The target is a GGDEF domain-containing protein from Klebsiella pneumoniae, represented by this sequence: DLLRLSGMLLTVVGVYKIIERINLLYVDARSQSLKDELTQLPNRRFFIDTIREKSGHALGLMILDIDFFKKINDSWGHLVGDEVLFSLGKQLAKLTSEQVQPARIGGEAFAIIVDGLSE

The starting design is a 94-residue minibinder: DPDDMALHLRLTNILAGEEIARLFVDPRRARVRVNGRDIPGLTPDQGFDLVAAEAERRGVPGLVRATRVVQPYFIARNAKLAARYRARWLAENA

Predicted complex (target, then binder):
């Protein structure tokens, strides 16, 4: 009886652990599909979804565009251009909070959504 | 000629469907467009200060904070790119 009850408990715990792991993998896969590969900021899809989700809110929006980015790549190579994007992405990531969501929305374009007028 | 190839940041602020301010900035100068007025001949720091001031006047502290994060990044990055450009120019014309 004790061995049989223990075996049943281990089976239930095992199934629960498998289900939990599947949920974690699903959440992780969704999270990765909403992030820019180079900068790890939220991507354009996340940006659009966030605007749509918060349509009734008072939103501030900053659009940041690196002018002449093609010239940077042409003059210094794509590695320097990627370094510019990567390091800007790291600085913008510091802004992330409940009310502030940065994103990379294009090859040289970033957006920062600010939810609410008062912080 | 070489300045035209440095990093040129364009910062556009849009609040509640209305443009608050627009900043055009390169390593040496900035221009701000605010309330339909175009203000040229600014230093980069002056340009960022005007955008931050307008965001504060409009009561959008998150945009003030965002401006203050972007500002030092672009000043430091432009100095880095300018140094790389100068080294490359010296190498090609030595």
């Amino acid at each position: 009886d004790l061995l049989r009850l223990s075996g049943m408990l281990l089976t239930v715990v095992g199934v629960y652990k498998i289900i939990e792991r599947i949920n974690l993998l699903y959440v992780d896969a969704r999270s990765q599909s909403l992030k820019d590969e180079l900068t790890q900021l939220p991507n354009r899809r996340f940006f659009i979804d966030t605007i749509r989700e918060k349509s009734g809110h008072a939103l501030g929006l900053m659009i940041l565009d690196i002018d002449f980015f093609k010239k940077i790549n042409d003059s210094w190579g794509h590695l320097v251009g990627d370094e510019v994007l990567f390091s800007l992405g790291k600085q913008l990531a510091k802004l992330t909070s409940e009310q502030v969501q940065p994103a990379r929305i294009g090859g040289e374009a970033f957006a920062i959504i600010v939810d609410g007028l008062s912080e | 000629d070489p300045d035209d190839m440095a990093l040129h940041l364009r910062l556009t602020n849009i609040l509640a469907g209305e443009e608050i301010a627009r900043l055009f900035v390169d390593p040496r100068r900035a221009r701000v467009r605010v309330n339909g007025r175009d203000i040229p001949g600014l230093t980069p720091d002056q340009g960022f200060d005007l955008v931050a001031a307008e965001a504060e006047r409009r009561g959008v502290p998150g945009l003030v904070r965002a401006t203050r994060v972007v500002q030092p990044y672009f000043i430091a990055r432009n100095a880095k790119l300018a140094a790389r450009y100068r080294a490359r120019w010296l190498a090609e014309n030595a």

The site combines a target strand carrying Met62, Leu64 and Ile66 with helices that present Trp76, Val84, Leu88, Gln91 and Leu95. The binder meets this largely hydrophobic surface with its first strand and second helix. All structures here come from modelling, and the effects on binding are computed from them, not measured. Each design mutates the template, meaning the best binder so far.

What happens with tyrosine in place of the binder's Phe74? Predicted binding is weaker. Neither ring makes a steady target contact from this spot on the second helix, so the cost of the added hydroxyl has no direct explanation. Elsewhere, binder Leu63 gains target Gly60, while binder Arg88 stops resting against target Trp76.

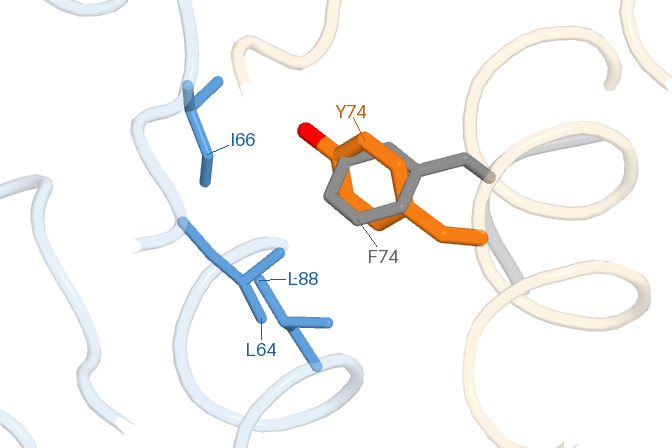
Tyrosine (orange) in place of the binder's Phe74 (gray), with target Leu64, Ile66 and Leu88 in blue. Here and below, any dashes link polar atoms that lie close in one sampled model; only those that persist from model to model count as bonds in the text.

How about arginine in place of Leu7, phenylalanine in place of Leu9, leucine in place of Ala66 and methionine in place of Arg77? Together they are expected to enhance affinity, and this design becomes the template. In the binder's loop, Arg7 trades target Ile66 for Phe68, while Phe9 on the strand leaves target Leu64 and only grazes Asp65. On the helix, Leu66 reaches target Ile112 as well as Met62, and Met77 lies against target Leu88, where arginine touched Val84 and hydrogen-bonded to Ser87. Binder Arg10 also gains a salt bridge to target Asp67. No single mutation can take the credit.

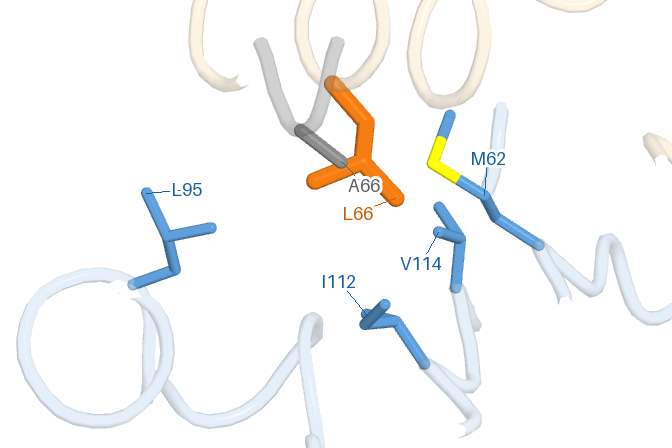
Leucine in place of the binder's Ala66, with target Met62, Leu95, Ile112 and Val114.

What does tryptophan in place of Asn13 do? It is expected to reduce affinity. On the binder's strand, asparagine only brushes target Leu61 and Met62. Tryptophan settles against Met62, but binder Leu11 loses that same partner, suggesting that the bulky ring disturbs existing packing. Binder Tyr73 also loses its hydrogen bond to target Gln91.

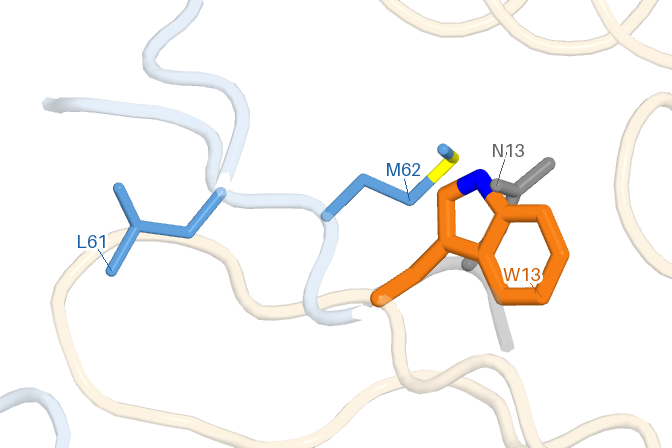
Tryptophan in place of the binder's Asn13, with target Leu61 and Met62.

And arginine in place of Ile14, next along the strand? Predicted binding weakens. The backbone hydrogen bond to target Leu61 survives and arginine adds packing there, while binder Phe74 loses target Leu88. A charge may be unwelcome beside a leucine, but the contacts give no clear cause.

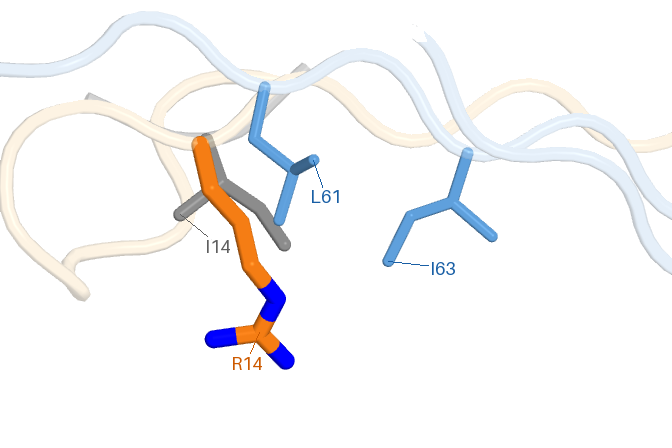
Arginine in place of the binder's Ile14, with target Leu61 and Ile63.

What comes of methionine in place of Phe9, tyrosine in place of Leu11, and leucine in place of both Tyr73 and Met77? Predicted binding is far weaker. Met9 still only skims the target, Tyr11 keeps target Met62 and Leu64, and Leu77 keeps target Leu88. Leu73 touches target Gln91 but cannot supply tyrosine's hydrogen bond. That loss, or a large ring with a polar tip at position 11, may be responsible, though the effects cannot be separated.

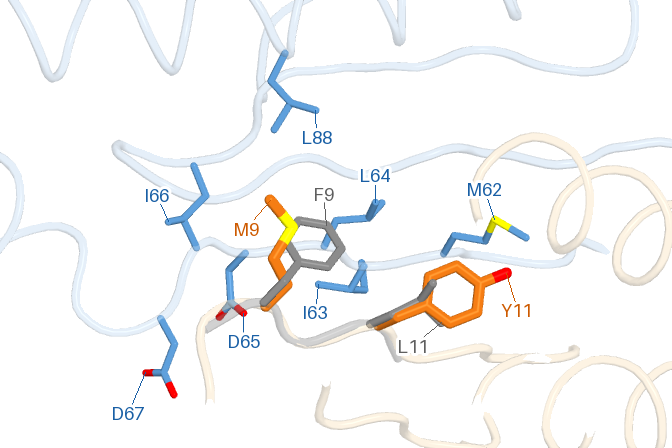
Tyrosine and methionine in place of the binder's Leu11 and Phe9, with target Met62 through Asp67 and Leu88.

How does serine in place of Leu11 fare? It is expected to reduce affinity sharply. Leucine reaches from the binder's strand to target Met62 and Leu64, whereas serine holds no lasting contact. The binder shifts, and its His8 comes off target Asp67. A small polar side chain probably cannot cover this hydrophobic patch.

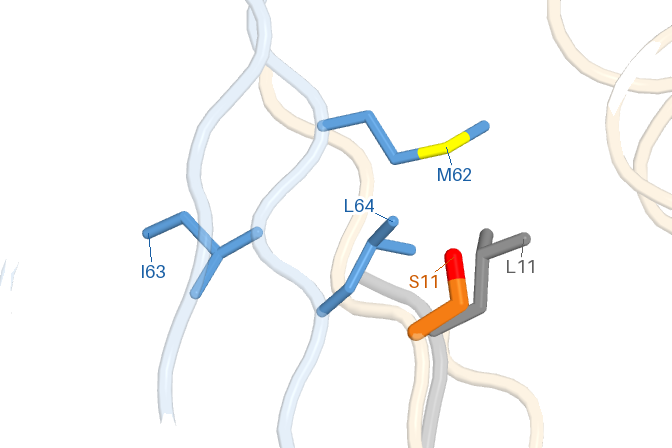
Serine in place of the binder's Leu11, with target Met62, Ile63 and Leu64.

What about phenylalanine in place of Leu11, tyrosine in place of Pro61, isoleucine in place of Val69 and valine in place of Tyr85? This design has much weaker predicted binding. Phe11 retains target Met62 and Leu64, but the helix contacts loosen as the binder moves. Tyr61 loses proline's contact with target Leu117, and Ile69 hardly reaches target Leu95. Val85 still touches target Trp76, without tyrosine's hydrogen bond to it or its contact with Ser75. Any of these mutations could contribute.

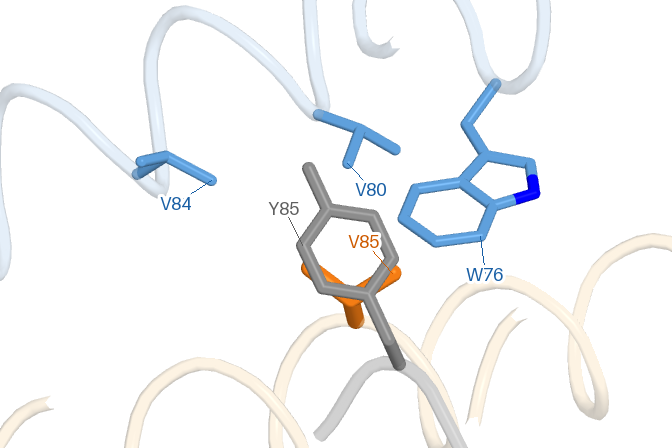
Valine in place of the binder's Tyr85, with target Trp76, Val80 and Val84 and the old binder overlaid on the new pose.

Does lysine in place of Arg88 change anything? Predicted binding stays about the same, so the template is kept. Near the end of the binder's helix, both long, positive side chains lie against target Trp76. Lysine also touches target Ser75 and hydrogen-bonds to its backbone, perhaps offsetting binder Tyr85's lost contact with that serine.

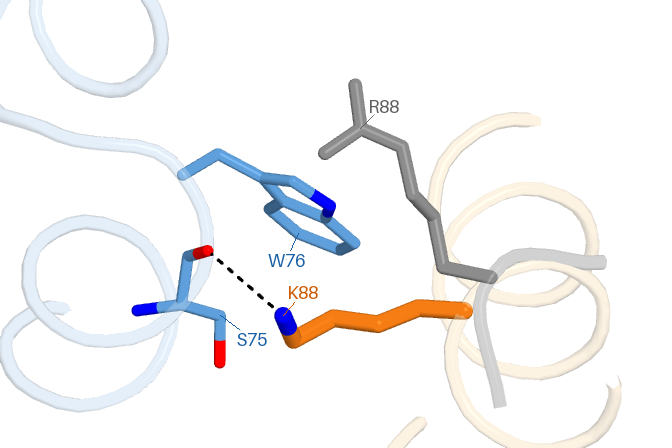
Lysine in place of the binder's Arg88, with target Ser75 and Trp76 and the old binder overlaid on the new pose.

What is the effect of tyrosine in place of Arg10? Predicted affinity falls. This strand position keeps its backbone hydrogen bond to target Asp65 and still touches both Asp65 and Asp67, but the salt bridge to Asp67 is gone. The acidic pair likely prefers a positive partner to a neutral ring.

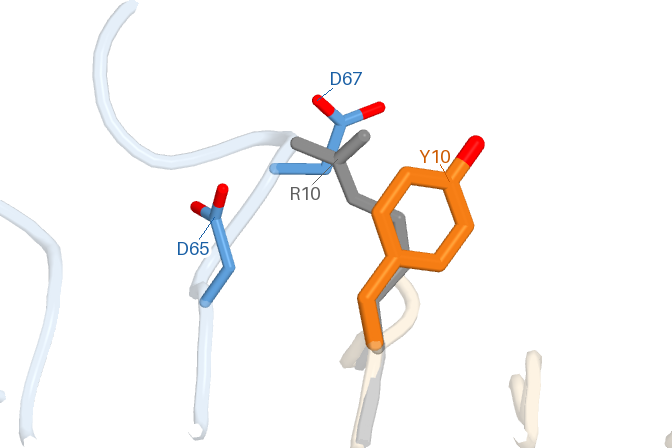
Tyrosine in place of the binder's Arg10, with target Asp65 and Asp67.

What if the helix carries alanine in place of Leu66? Predicted binding is stronger, making this the new template. The restored alanine keeps target Met62 and exchanges Ile112 for Leu95. Although some neighbouring contacts disappear, binder Leu63 regains target Val114, and binder Arg65 touches target Leu95 and hydrogen-bonds to its backbone. The smaller side chain may let the helix seat more comfortably.

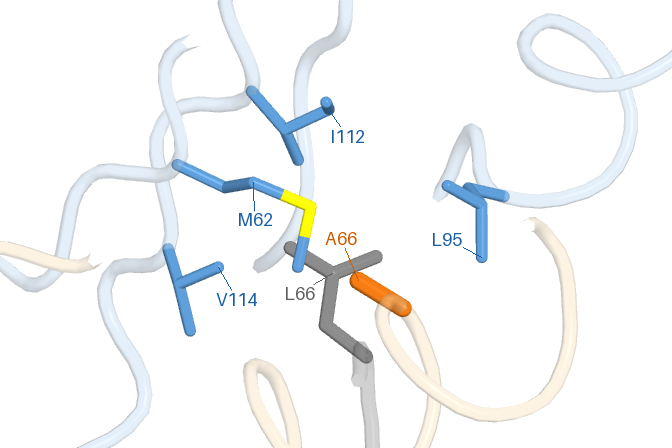
Alanine in place of the binder's Leu66, with target Met62, Leu95, Ile112 and Val114.

Does isoleucine in place of Leu81 matter? Expected affinity is essentially unchanged, and leucine stays. From the binder's helix, leucine rests on target Ile72, while isoleucine only grazes Ile72 and Val84. That particular contact seems to contribute little.

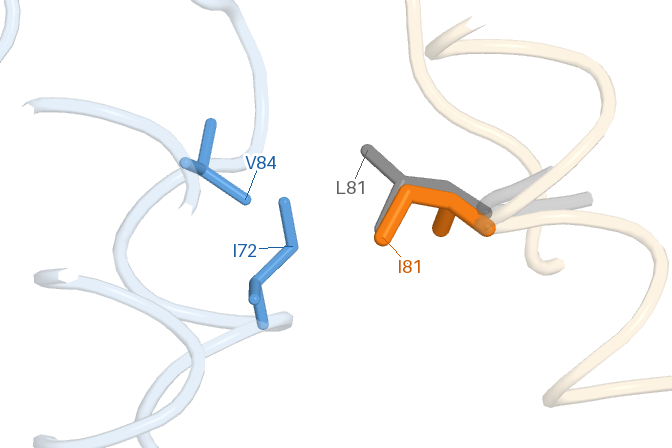
Isoleucine in place of the binder's Leu81, with target Ile72 and Val84.

How does the loop respond to leucine in place of Arg7? The mutation is expected to enhance affinity and joins the template. Arginine lies against target Phe68, whereas the restored leucine meets target Ile72 and Val84, plausibly a better match for a nonpolar side chain. Binder Met5 also gains target Ser75 and Trp76. These gains appear to outweigh the loss of binder Arg65's hydrogen bond and of binder Phe74's packing.

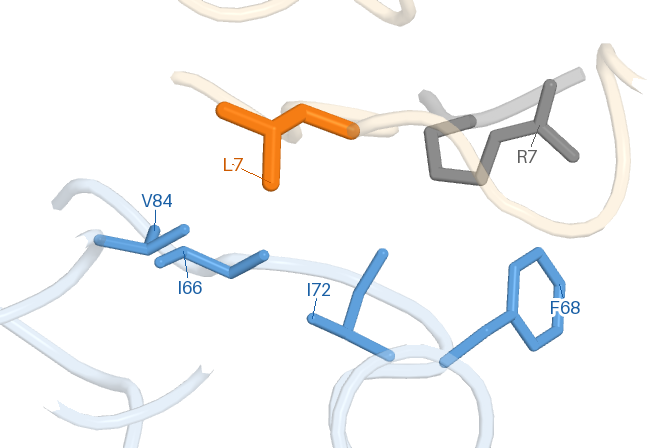
Leucine in place of the binder's Arg7, with target Ile66, Phe68, Ile72 and Val84.

What follows from isoleucine in place of Tyr85? Predicted binding holds level, and the template keeps tyrosine. Either residue on the binder's helix sits against target Trp76, so an aromatic ring seems unnecessary for this contact.

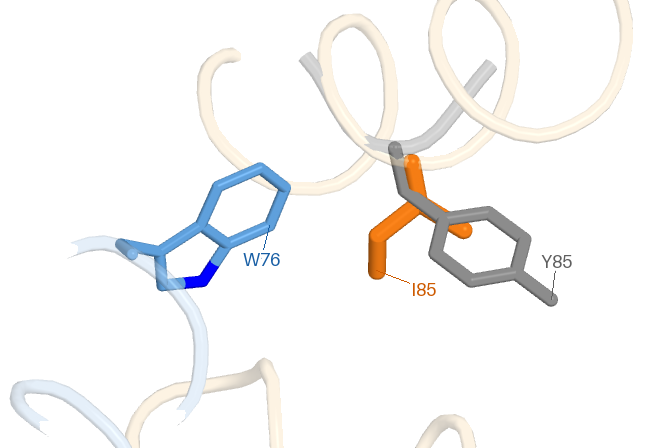
Isoleucine in place of the binder's Tyr85, with target Trp76.

And isoleucine in place of Val69, on its own? There is no appreciable change in predicted binding, so valine remains. Both side chains contact target Gln91, Leu92 and Leu95, suggesting room for an extra carbon between the helices. This mutation alone is therefore unlikely to explain the large predicted loss when it came with others.

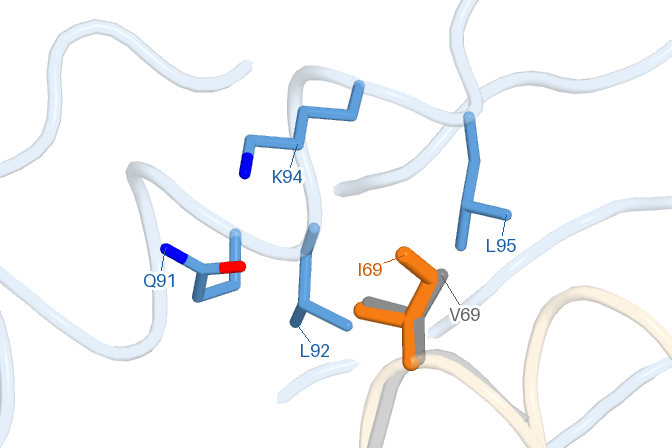
Isoleucine in place of the binder's Val69, with target Gln91, Leu92, Lys94 and Leu95.

What happens with glutamine in place of His8, glutamate in place of Phe9, and lysine in place of both Arg65 and Arg88? Predicted binding is far weaker, and the binder sits differently on the target. His8 had a backbone hydrogen bond to target Asp67 and touched Phe68, Phe9 covered target Leu64 and Ile66, and Arg65 met target Leu95. Their replacements make no stable contacts, though Lys88 still reaches target Ser75 and Trp76. Glutamate is a plausible culprit, bringing negative charge to a hydrophobic patch beside aspartates, but it is not tested alone.

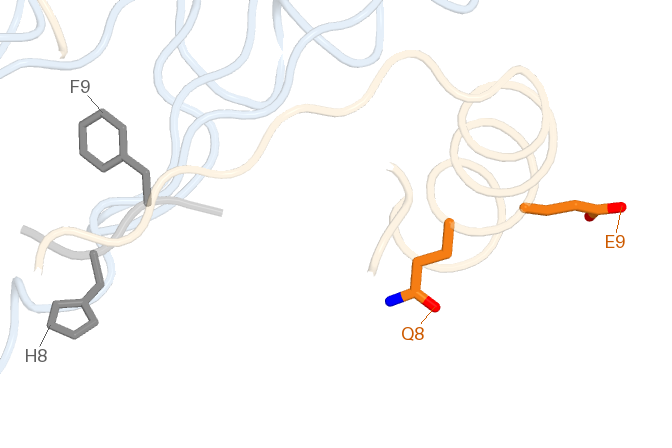
Glutamine and glutamate in place of the binder's His8 and Phe9, with the old binder overlaid on the new pose and no target residue near enough to draw.

How about leucine in place of Phe9, isoleucine in place of Leu11, and glutamate in place of both Gln46 and Pro61? Expected affinity is about the same, and the template stands. Leu9 keeps target Leu64 and Ile66, while Ile11 keeps target Met62 and adds Leu64, preserving the strand's hydrophobic face. Binder helix positions 46 and 61 have no steady target contact before or after, which may be why they tolerate charge. Binder Tyr73 loses its hydrogen bond to target Ser87.

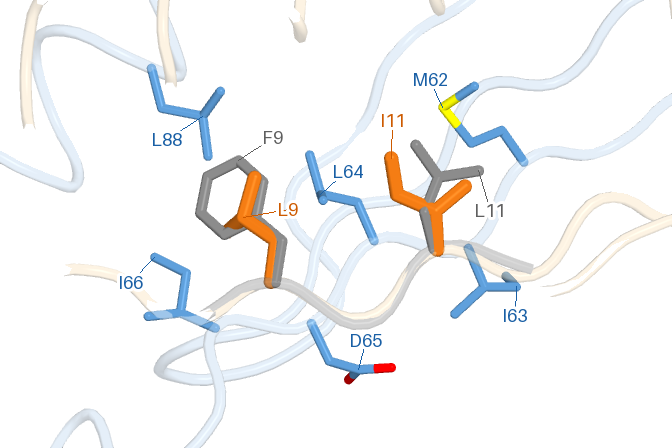
Leucine and isoleucine in place of the binder's Phe9 and Leu11, with target Met62 through Ile66 and Leu88.

The best design overall is the template that has both Ala66 and Leu7 restored: DPDDMALHFRLTNILAGEEIARLFVDPRRARVRVNGRDIPGLTPDQGFDLVAAEAERRGVPGLVRATRVVQPYFIAMNAKLAARYRARWLAENA

Its predicted binding is far stronger than the starting design's, and its interface is modelled with confidence. It differs only by phenylalanine in place of Leu9 and methionine in place of Arg77. The gain belongs to the pair, since neither is tested alone.

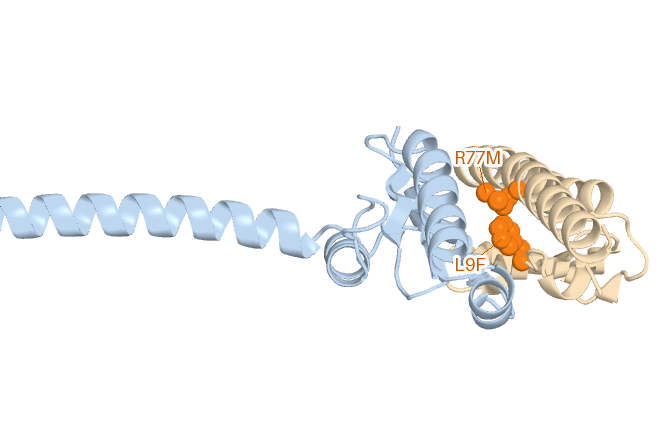
The final complex, with the target pale blue, the binder pale orange, and the binder's Phe9 and Met77 side chains as orange spheres.

For this target, the predictions favor a binder strand that pairs, backbone to backbone, along target Leu59 to Asp67. Binder positions 9 and 11 want hydrophobic side chains over target Met62, Leu64 and Ile66: phenylalanine or leucine at 9, and leucine or isoleucine at 11. Between them, arginine at 10 suits target Asp65 and Asp67, and in the preceding loop leucine is preferred to arginine at 7.

Along the binder's helix, the favored pattern is a small alanine at 66, valine or isoleucine at 69, a hydrogen-bonding tyrosine at 73, phenylalanine at 74 and methionine at 77. Around target Trp76 there is more freedom, with tyrosine or isoleucine at binder position 85 and arginine or lysine at 88.

The predictions argue most clearly against serine at binder position 11, and also against tyrosine at 10 or 74, tryptophan at 13, arginine at 14 and leucine at 66. Aromatic rings at 11 and glutamate at 9 deserve caution too, although the evidence against them comes only from designs with several mutations.